Student: What is the target?

Tutor: It is the DbpA RNA binding domain-containing protein from an unclassified Oleiphilus, possibly just one domain of it. The binder is a nanobody. All structures and binding effects discussed here are computed, not measured.

Student: Here are the sequences, each numbered sequentially, with no antibody scheme.

Target: AKGDYPQADWVSIEVSGGKRDKVRPGDLLGALTAKGGLDGSDVGKIRIVPNASFVAVKADLARKALNMLNEGNIKGRKFRARKLK

Starting nanobody: EVQLVESGGGLVQPGGSLRLSCTASGMISRISGMGWYRQAPGNQRELAATIYVFGTTEYADSVKGRFTISRDKNTVYLQMNSLKPEDTAVYYCHLRLFPASSPGNEYWGQGTQVTVSS

Predicted structure:
């Protein structure tokens, strides 16, 4: 390859709520980009399945993203968030 | 100020197709999500389809497989195939800008009528 290119690494965060919990992609975006949180450009693909949700975030912001999701409310409920390996 | 200009509604027979479009203009910051909500007479406004930043889509269960949402810059499109009488509603363009949690970053179009009838 031609020399090294800067590359933004993304990690996936699993949230313990999904479609059955009425979680929508906008809810995750809102929680992550709340005051003091991530910028919209730091959030990537979101996938909602029946019992869980997955959101990509820039790797160097994973700890902040986890704090925003774990300390915040989604749909007035608390859900657990964890980084996937 | 933000302006949303909708087009593409109309009258169509069951099984037909329509394509809605909506262009956002004005002071447009970064778009968080853009899409369509619909409201039939006597009902509350409900989601039809939304496309979020980075291309994630969300559809109402009642339209999955028949409607396809897409976005090109500040314009969102809704391809509506296999239309049914129960799809009859006013379709409202919806725009949300970042920060996505702020109520003041949400905008609505004037609405366009879609009527599916023999």
């Amino acid at each position: 390859a031609k020399g090294d290119y800067p590359q933004a690494d993304w990690v996936s965060i699993e949230v313990s709520g999904g479609k059955r919990d009425k979680v929508r992609p906008g809810d995750l975006l809102g929680a992550l980009t709340a005051k003091g949180g991530l910028d919209g450009s730091d959030v990537g693909k979101i996938r909602i399945v029946p019992n869980a949700s997955f959101v990509a975030v820039k790797a160097d912001l994973a700890r902040k993203a986890l704090n925003m999701l774990n300390e915040g409310n989604i749909k007035g409920r608390k859900f657990r968030a964890r980084k996937l390996k | 100020e933000v302006q949303l200009v909708e087009s593409g509604g109309g009258l169509v027979q069951p099984g037909g197709s329509l394509r809605l479009s909506c262009t956002a203009s004005g002071m447009i910051s970064r778009i968080s999500g853009m899409g369509w909500y619909r409201q039939a007479p006597g009902n509350q406004r409900e989601l039809a389809a939304t496309i979020y930043v980075f291309g994630t889509t969300e559809y109402a269960d009642s339209v999955k497989g028949r409607f396809t949402i897409s976005r090109d810059k500040n314009t969102v499109y809704l391809q509506m195939n296999s239309l049914k009488p129960e799809d009859t509603a006013v379709y409202y363009c919806h725009l949300r800008l970042f920060p996505a949690s702020s109520p003041g970053n949400e905008y609505w179009g004037q609405g366009t009528q879609v009527t599916v009838s023999s």

Where is the site?

Tutor: On the target, it takes in helical residues Lys19, Pro25, Gly26, Leu29, Gly30, Thr33, Gly40 and Ser41, loop residues Arg24, Asp39 and Val43, and strand residues Gly44, Lys45 and Ile46. The starting nanobody cannot be placed on the target with confidence.

Student: What does F54L do in the binder's CDR2?

Tutor: Predicted affinity decreases. Leucine trades the aromatic ring for a branched hydrophobic group, but neither version has a dependable placement, so contacts cannot explain the loss.

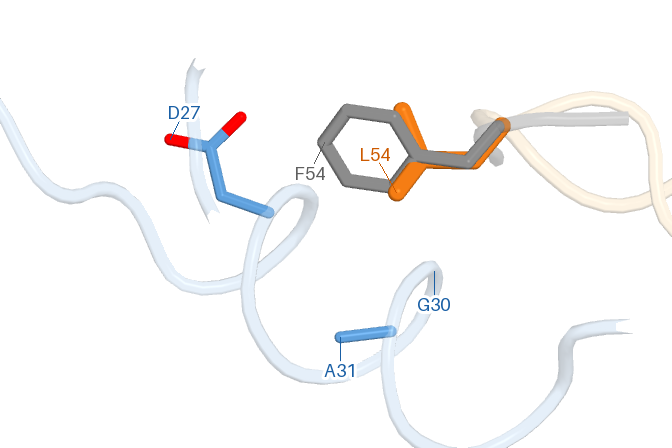
F54L near target Asp27, Gly30 and Ala31, with the old binder laid onto the new pose; close-ups show old side chains in gray, new ones in orange and target residues in blue. The close-ups each come from a single predicted structure, whose polar contacts are dashed; the text follows the consensus of the predictions, so the two can differ.

Student: And Y52L, in the same loop?

Tutor: That is a predicted loss against the start. The binder gives up a ring and a hydroxyl, and its position remains uncertain.

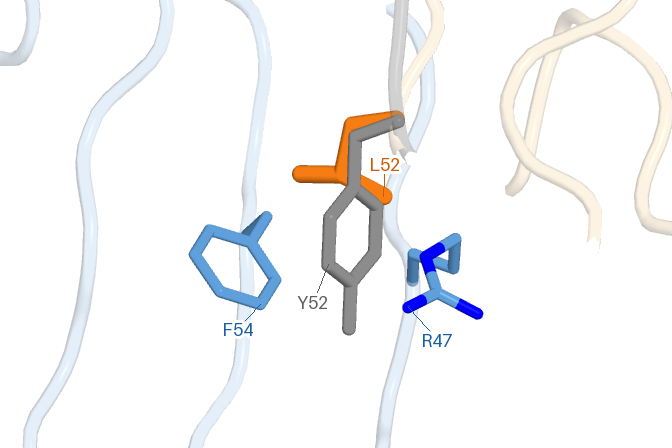
Y52L near target Arg47 and Phe54, with the old binder laid onto the new pose.

Student: How about S101T in CDR3?

Tutor: It is computed to be unfavorable. Threonine keeps the hydroxyl and adds a methyl, but there is no reliable interface in which to trace the effect.

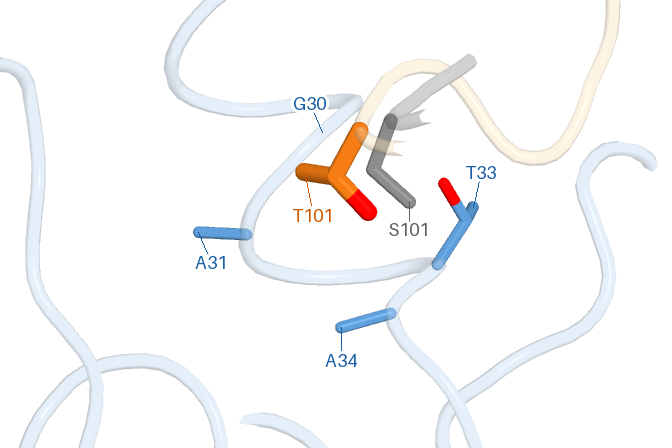
S101T with target Gly30, Ala31, Thr33 and Ala34.

Student: What happens with T56E in CDR2?

Tutor: The design is inferior to the start by the score. A short, neutral side chain becomes long and acidic, and the docking stays unresolved.

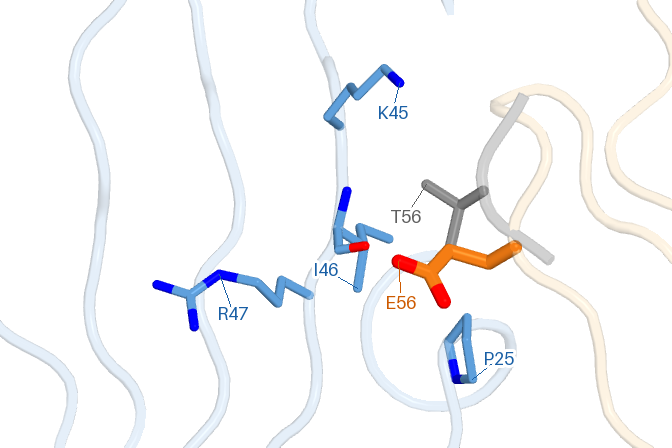
T56E with target Pro25, Lys45, Ile46 and Arg47.

Student: What about F54S?

Tutor: This swap is predicted to be harmful. A small polar residue at binder position 54 does not settle the complex any more than leucine does.

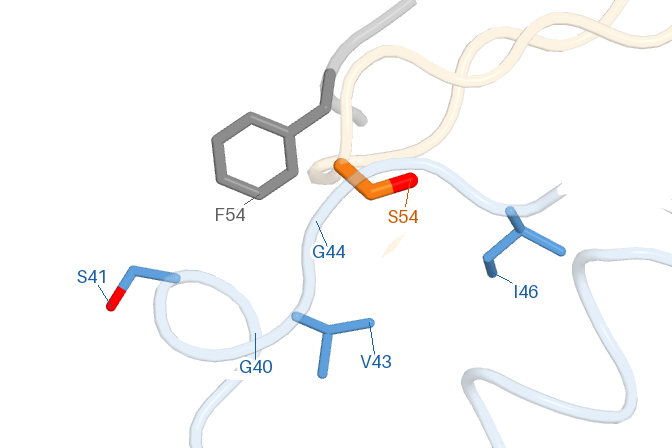
F54S with target Gly40, Ser41, Val43, Gly44 and Ile46.

Student: Suppose CDR2 takes Y52S/F54Q/E58S.

Tutor: Together they give a predicted loss. Two rings and a negative charge give way to neutral polar groups. With three swaps and no trustworthy contacts, the cause is open.

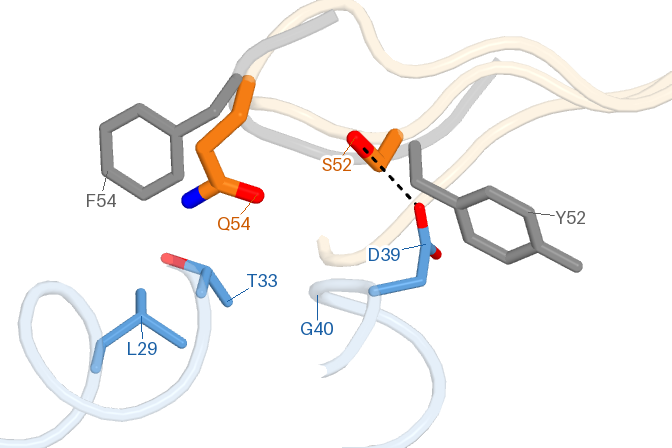
F54Q and Y52S near target Leu29, Thr33, Asp39 and Gly40, with the old binder laid onto the new pose.

Student: And F54Y/A100S/E106D, across CDR2 and CDR3?

Tutor: Predicted affinity decreases relative to the start. The changes are conservative, two added hydroxyls and a shortened acid, and they leave the binding arrangement undefined.

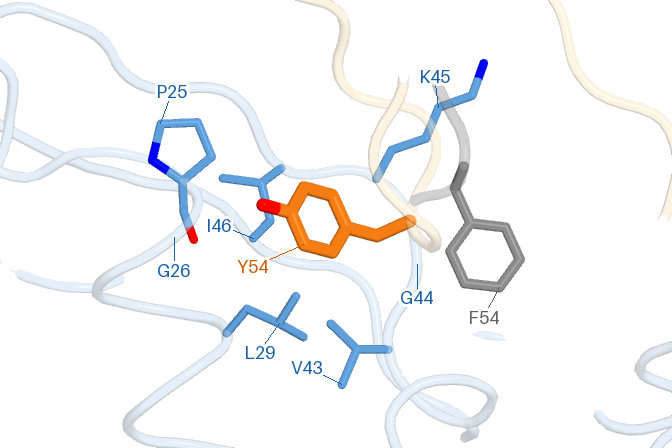
F54Y with target Pro25, Gly26, Leu29, Val43, Gly44, Lys45 and Ile46.

Student: What does A100N do in CDR3?

Tutor: It is predicted to be harmless, with essentially no change. The new amide can form hydrogen bonds, but no convincing complex emerges. The start remains the current lead.

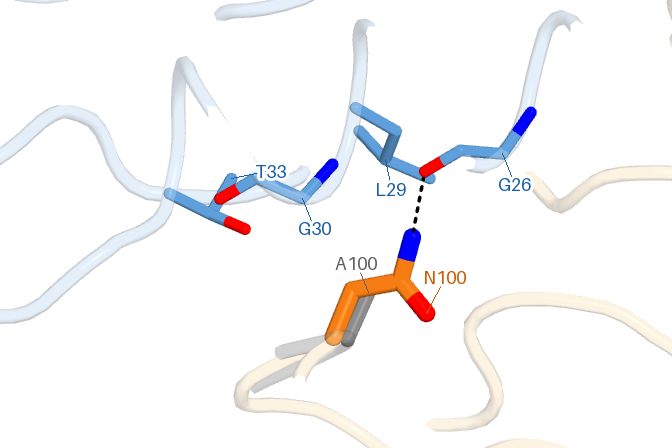
A100N with target Gly26, Leu29, Gly30 and Thr33.

Student: How does E58P/F98L/A100R fare?

Tutor: The combination is computed to be unfavorable. Proline constrains the CDR2 backbone, while CDR3 loses a ring and gains a positive charge. The placement is too doubtful to say which matters.

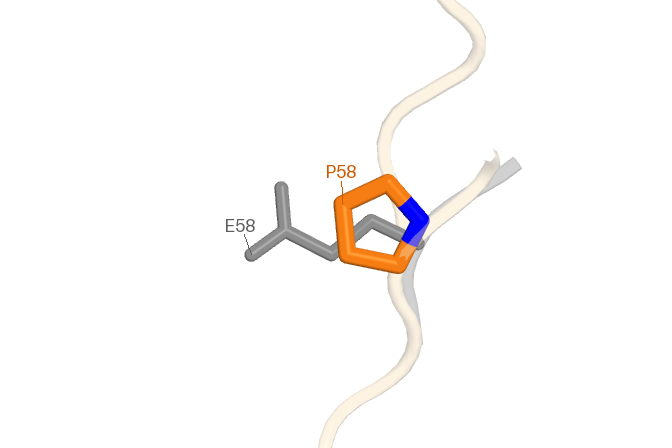
E58P with the old binder laid onto the new pose and no target residue close enough to draw.

Student: What about F54G?

Tutor: It brings a large predicted gain and becomes the current lead. The nanobody now has a credible placement, with its Gly54 just grazing target Val43, Gly44 and Lys45.

Such light contact is unlikely to supply the gain itself. Glycine has no side chain and permits backbone angles that other residues resist, so it may let CDR2 turn closely against the target's strand. That would fit the losses with leucine and even small serine, and with the combinations containing glutamine or tyrosine.

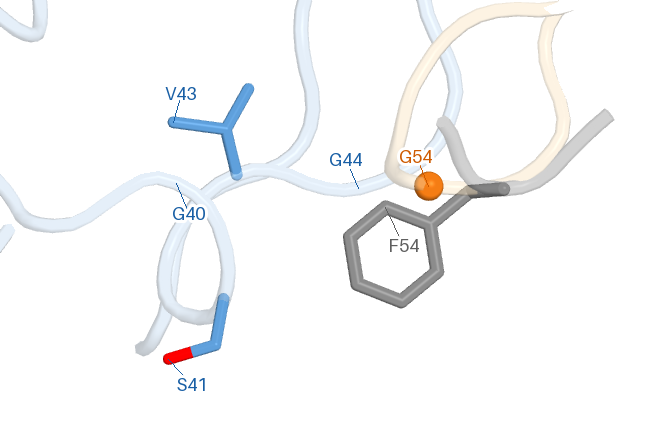
F54G with target Gly40, Ser41, Val43 and Gly44.

Student: On that background, what does V53W/E58F/S101H do?

Tutor: Predicted affinity decreases sharply, and the defined placement disappears. In the current lead, binder Val53 rests against target Leu29 and Gly40. Binder Glu58 lies against target Arg24 and Pro25 and forms a salt bridge with that arginine, while binder Ser101 only brushes target Gly30.

Phenylalanine cannot make the salt bridge, and tryptophan may be too big for valine's space. Both are plausible causes, but no swap is isolated.

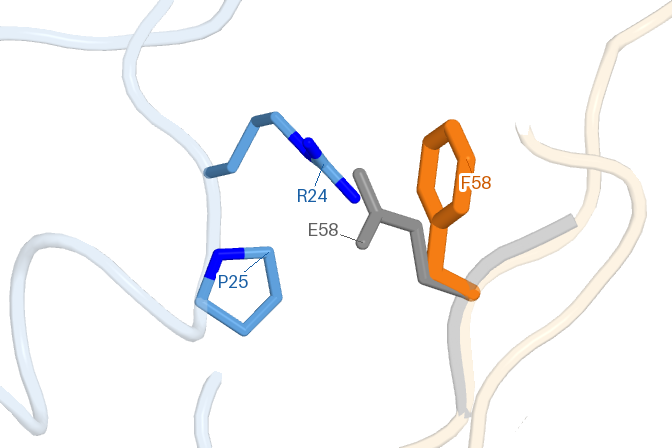
E58F near target Arg24 and Pro25, with the variant laid onto the earlier design's pose.

Student: And R30T/T56S/S101T?

Tutor: That design is far inferior to the current lead by the score, and it no longer docks convincingly. Binder Arg30, in CDR1, had a salt bridge to target Asp39, which threonine cannot replace. Binder Thr56 sat against target Pro25 and Ile46 and hydrogen-bonded to the Ile46 backbone. Serine keeps a hydroxyl but lacks the methyl that may help it fit. The light touch of binder Ser101 on target Gly30 changes too, so the blame cannot be divided.

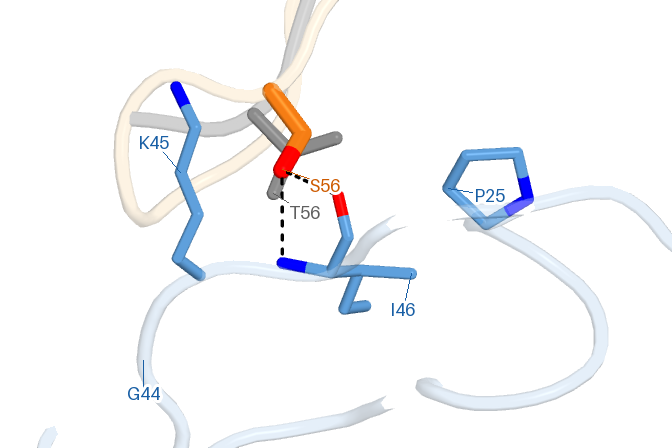
T56S with target Pro25, Gly44, Lys45 and Ile46.

Student: What about T56D alone?

Tutor: The result is a large predicted loss, with no reliable placement left. Here a single swap shows that binder Thr56 matters. Threonine offers both a methyl for nonpolar neighbors like target Pro25 and Ile46 and a hydroxyl suited to bonding with backbone. Aspartate has neither, and its charge is probably costly to bury there. The earlier loss with glutamate agrees with that reading.

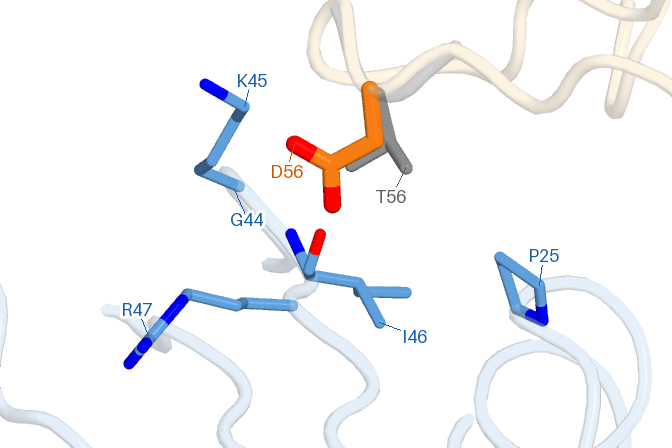
T56D near target Pro25, Gly44, Lys45, Ile46 and Arg47, with the variant laid onto the earlier design's pose.

Student: How does A100L fare?

Tutor: It is predicted to be helpful, and it joins F54G in the current lead. Binder Ala100 only skimmed target Gly30 and Thr33, whereas Leu100 settles against target Leu29 and Gly30. A glycine leaves a helix surface open, and a larger hydrophobic side chain can probably cover it while reaching the neighboring leucine. Asparagine is similar in size but polar, and it gave no predicted gain, though that was before the binder had a defined placement.

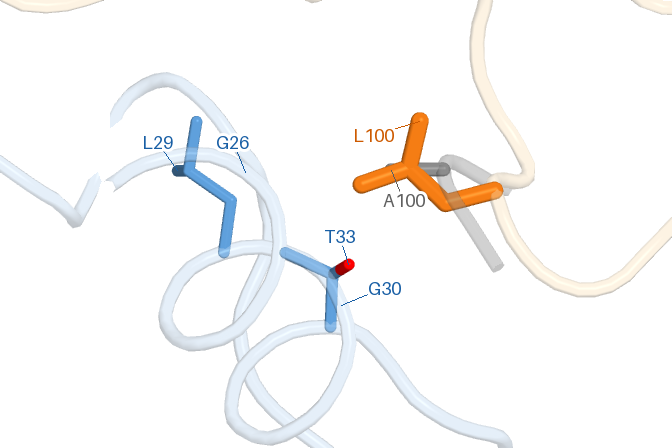
A100L with target Gly26, Leu29, Gly30 and Thr33.

Student: What comes of I28T/S32A/V53T?

Tutor: Predicted affinity increases, and all three swaps carry into the current lead. In the binder's CDR1, position 28 has no lasting target contact either way, and position 32 stays in faint contact with target Leu29. In CDR2, Thr53 leans on Leu29 as valine did, which suits their similar branched shapes.

The new contact lies elsewhere, as binder Phe98 in CDR3 now also meets target Leu29. The loops may have shifted subtly, but the contacts do not reveal which swap is responsible.

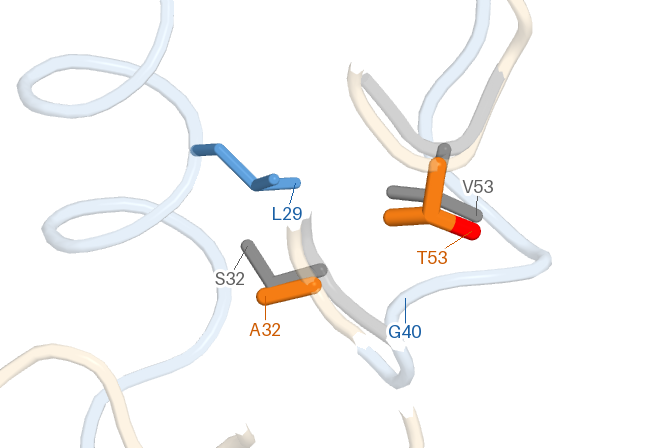
V53T and S32A with target Leu29 and Gly40.

Student: And Y52W/G55R/E58L in CDR2?

Tutor: It is computed to be strongly unfavorable, and the placement becomes uncertain again. Binder Tyr52 lay across target Pro25, Gly26 and Leu29, where tryptophan may be too bulky. Binder Gly55 was at the edge of target Lys45, so arginine could bring both crowding and charge repulsion. Leucine at binder position 58 removes the salt bridge to target Arg24. Any of these could contribute.

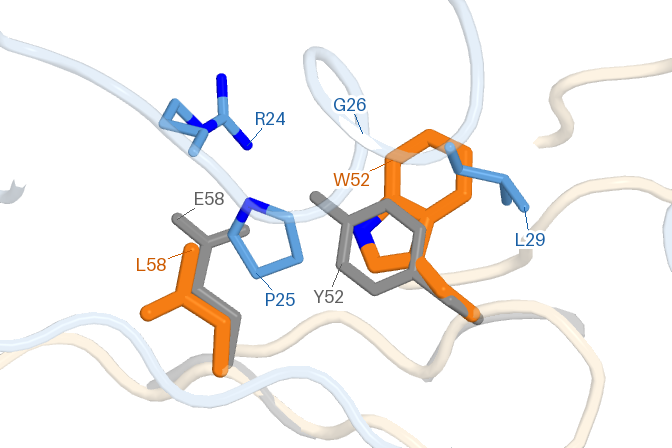
Y52W and E58L near target Arg24, Pro25, Gly26 and Leu29, with the variant laid onto the earlier design's pose.

Student: Which design is best overall?

Tutor: The one carrying I28T/S32A/V53T/F54G/A100L. It shows a large predicted gain over the start, although its interface is modelled with only moderate confidence.

Final nanobody: EVQLVESGGGLVQPGGSLRLSCTASGMTSRIAGMGWYRQAPGNQRELAATIYTGGTTEYADSVKGRFTISRDKNTVYLQMNSLKPEDTAVYYCHLRLFPLSSPGNEYWGQGTQVTVSS

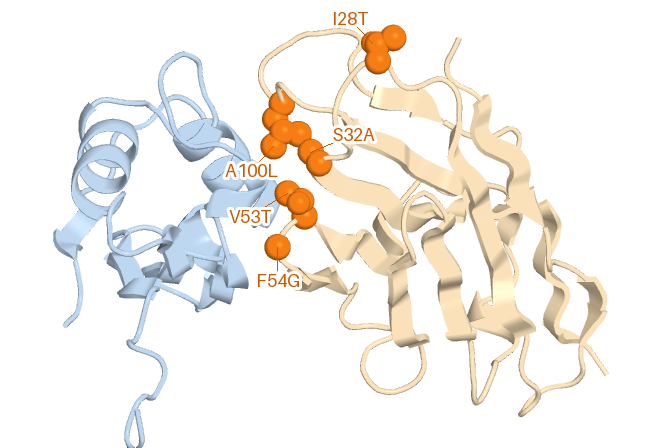
The whole final complex, with the target in pale blue, the binder in pale orange and side chains that differ from the start as orange spheres.

Student: So what does this target want from a binder?

Tutor: The predictions favor nonpolar cover around target Leu29. Binder Tyr52 spans Pro25, Gly26 and Leu29, and Thr53 also meets Leu29. From CDR3, binder Phe98 covers Leu29, Thr33 and Gly40, while Leu100 covers Leu29 and Gly30. Beside the target's strand, they favor glycine at binder position 54 and threonine at 56, the latter bonding to the backbone of target Ile46.

Complementary charges surround this center. Binder Arg30 pairs with target Asp39, binder Glu58 with target Arg24, and framework Asp61 with target Lys19. Framework Tyr37 also hydrogen-bonds to target Arg24. Framework Lys64 sits near target Lys19, a possible repulsion that no design tests.

The predictions argue most directly against a side chain at binder position 54 and an acid at 56. They also disfavor combinations that enlarge residues 52, 53 or 55 or remove the salt bridges at 30 and 58, though those effects are never separated from accompanying swaps.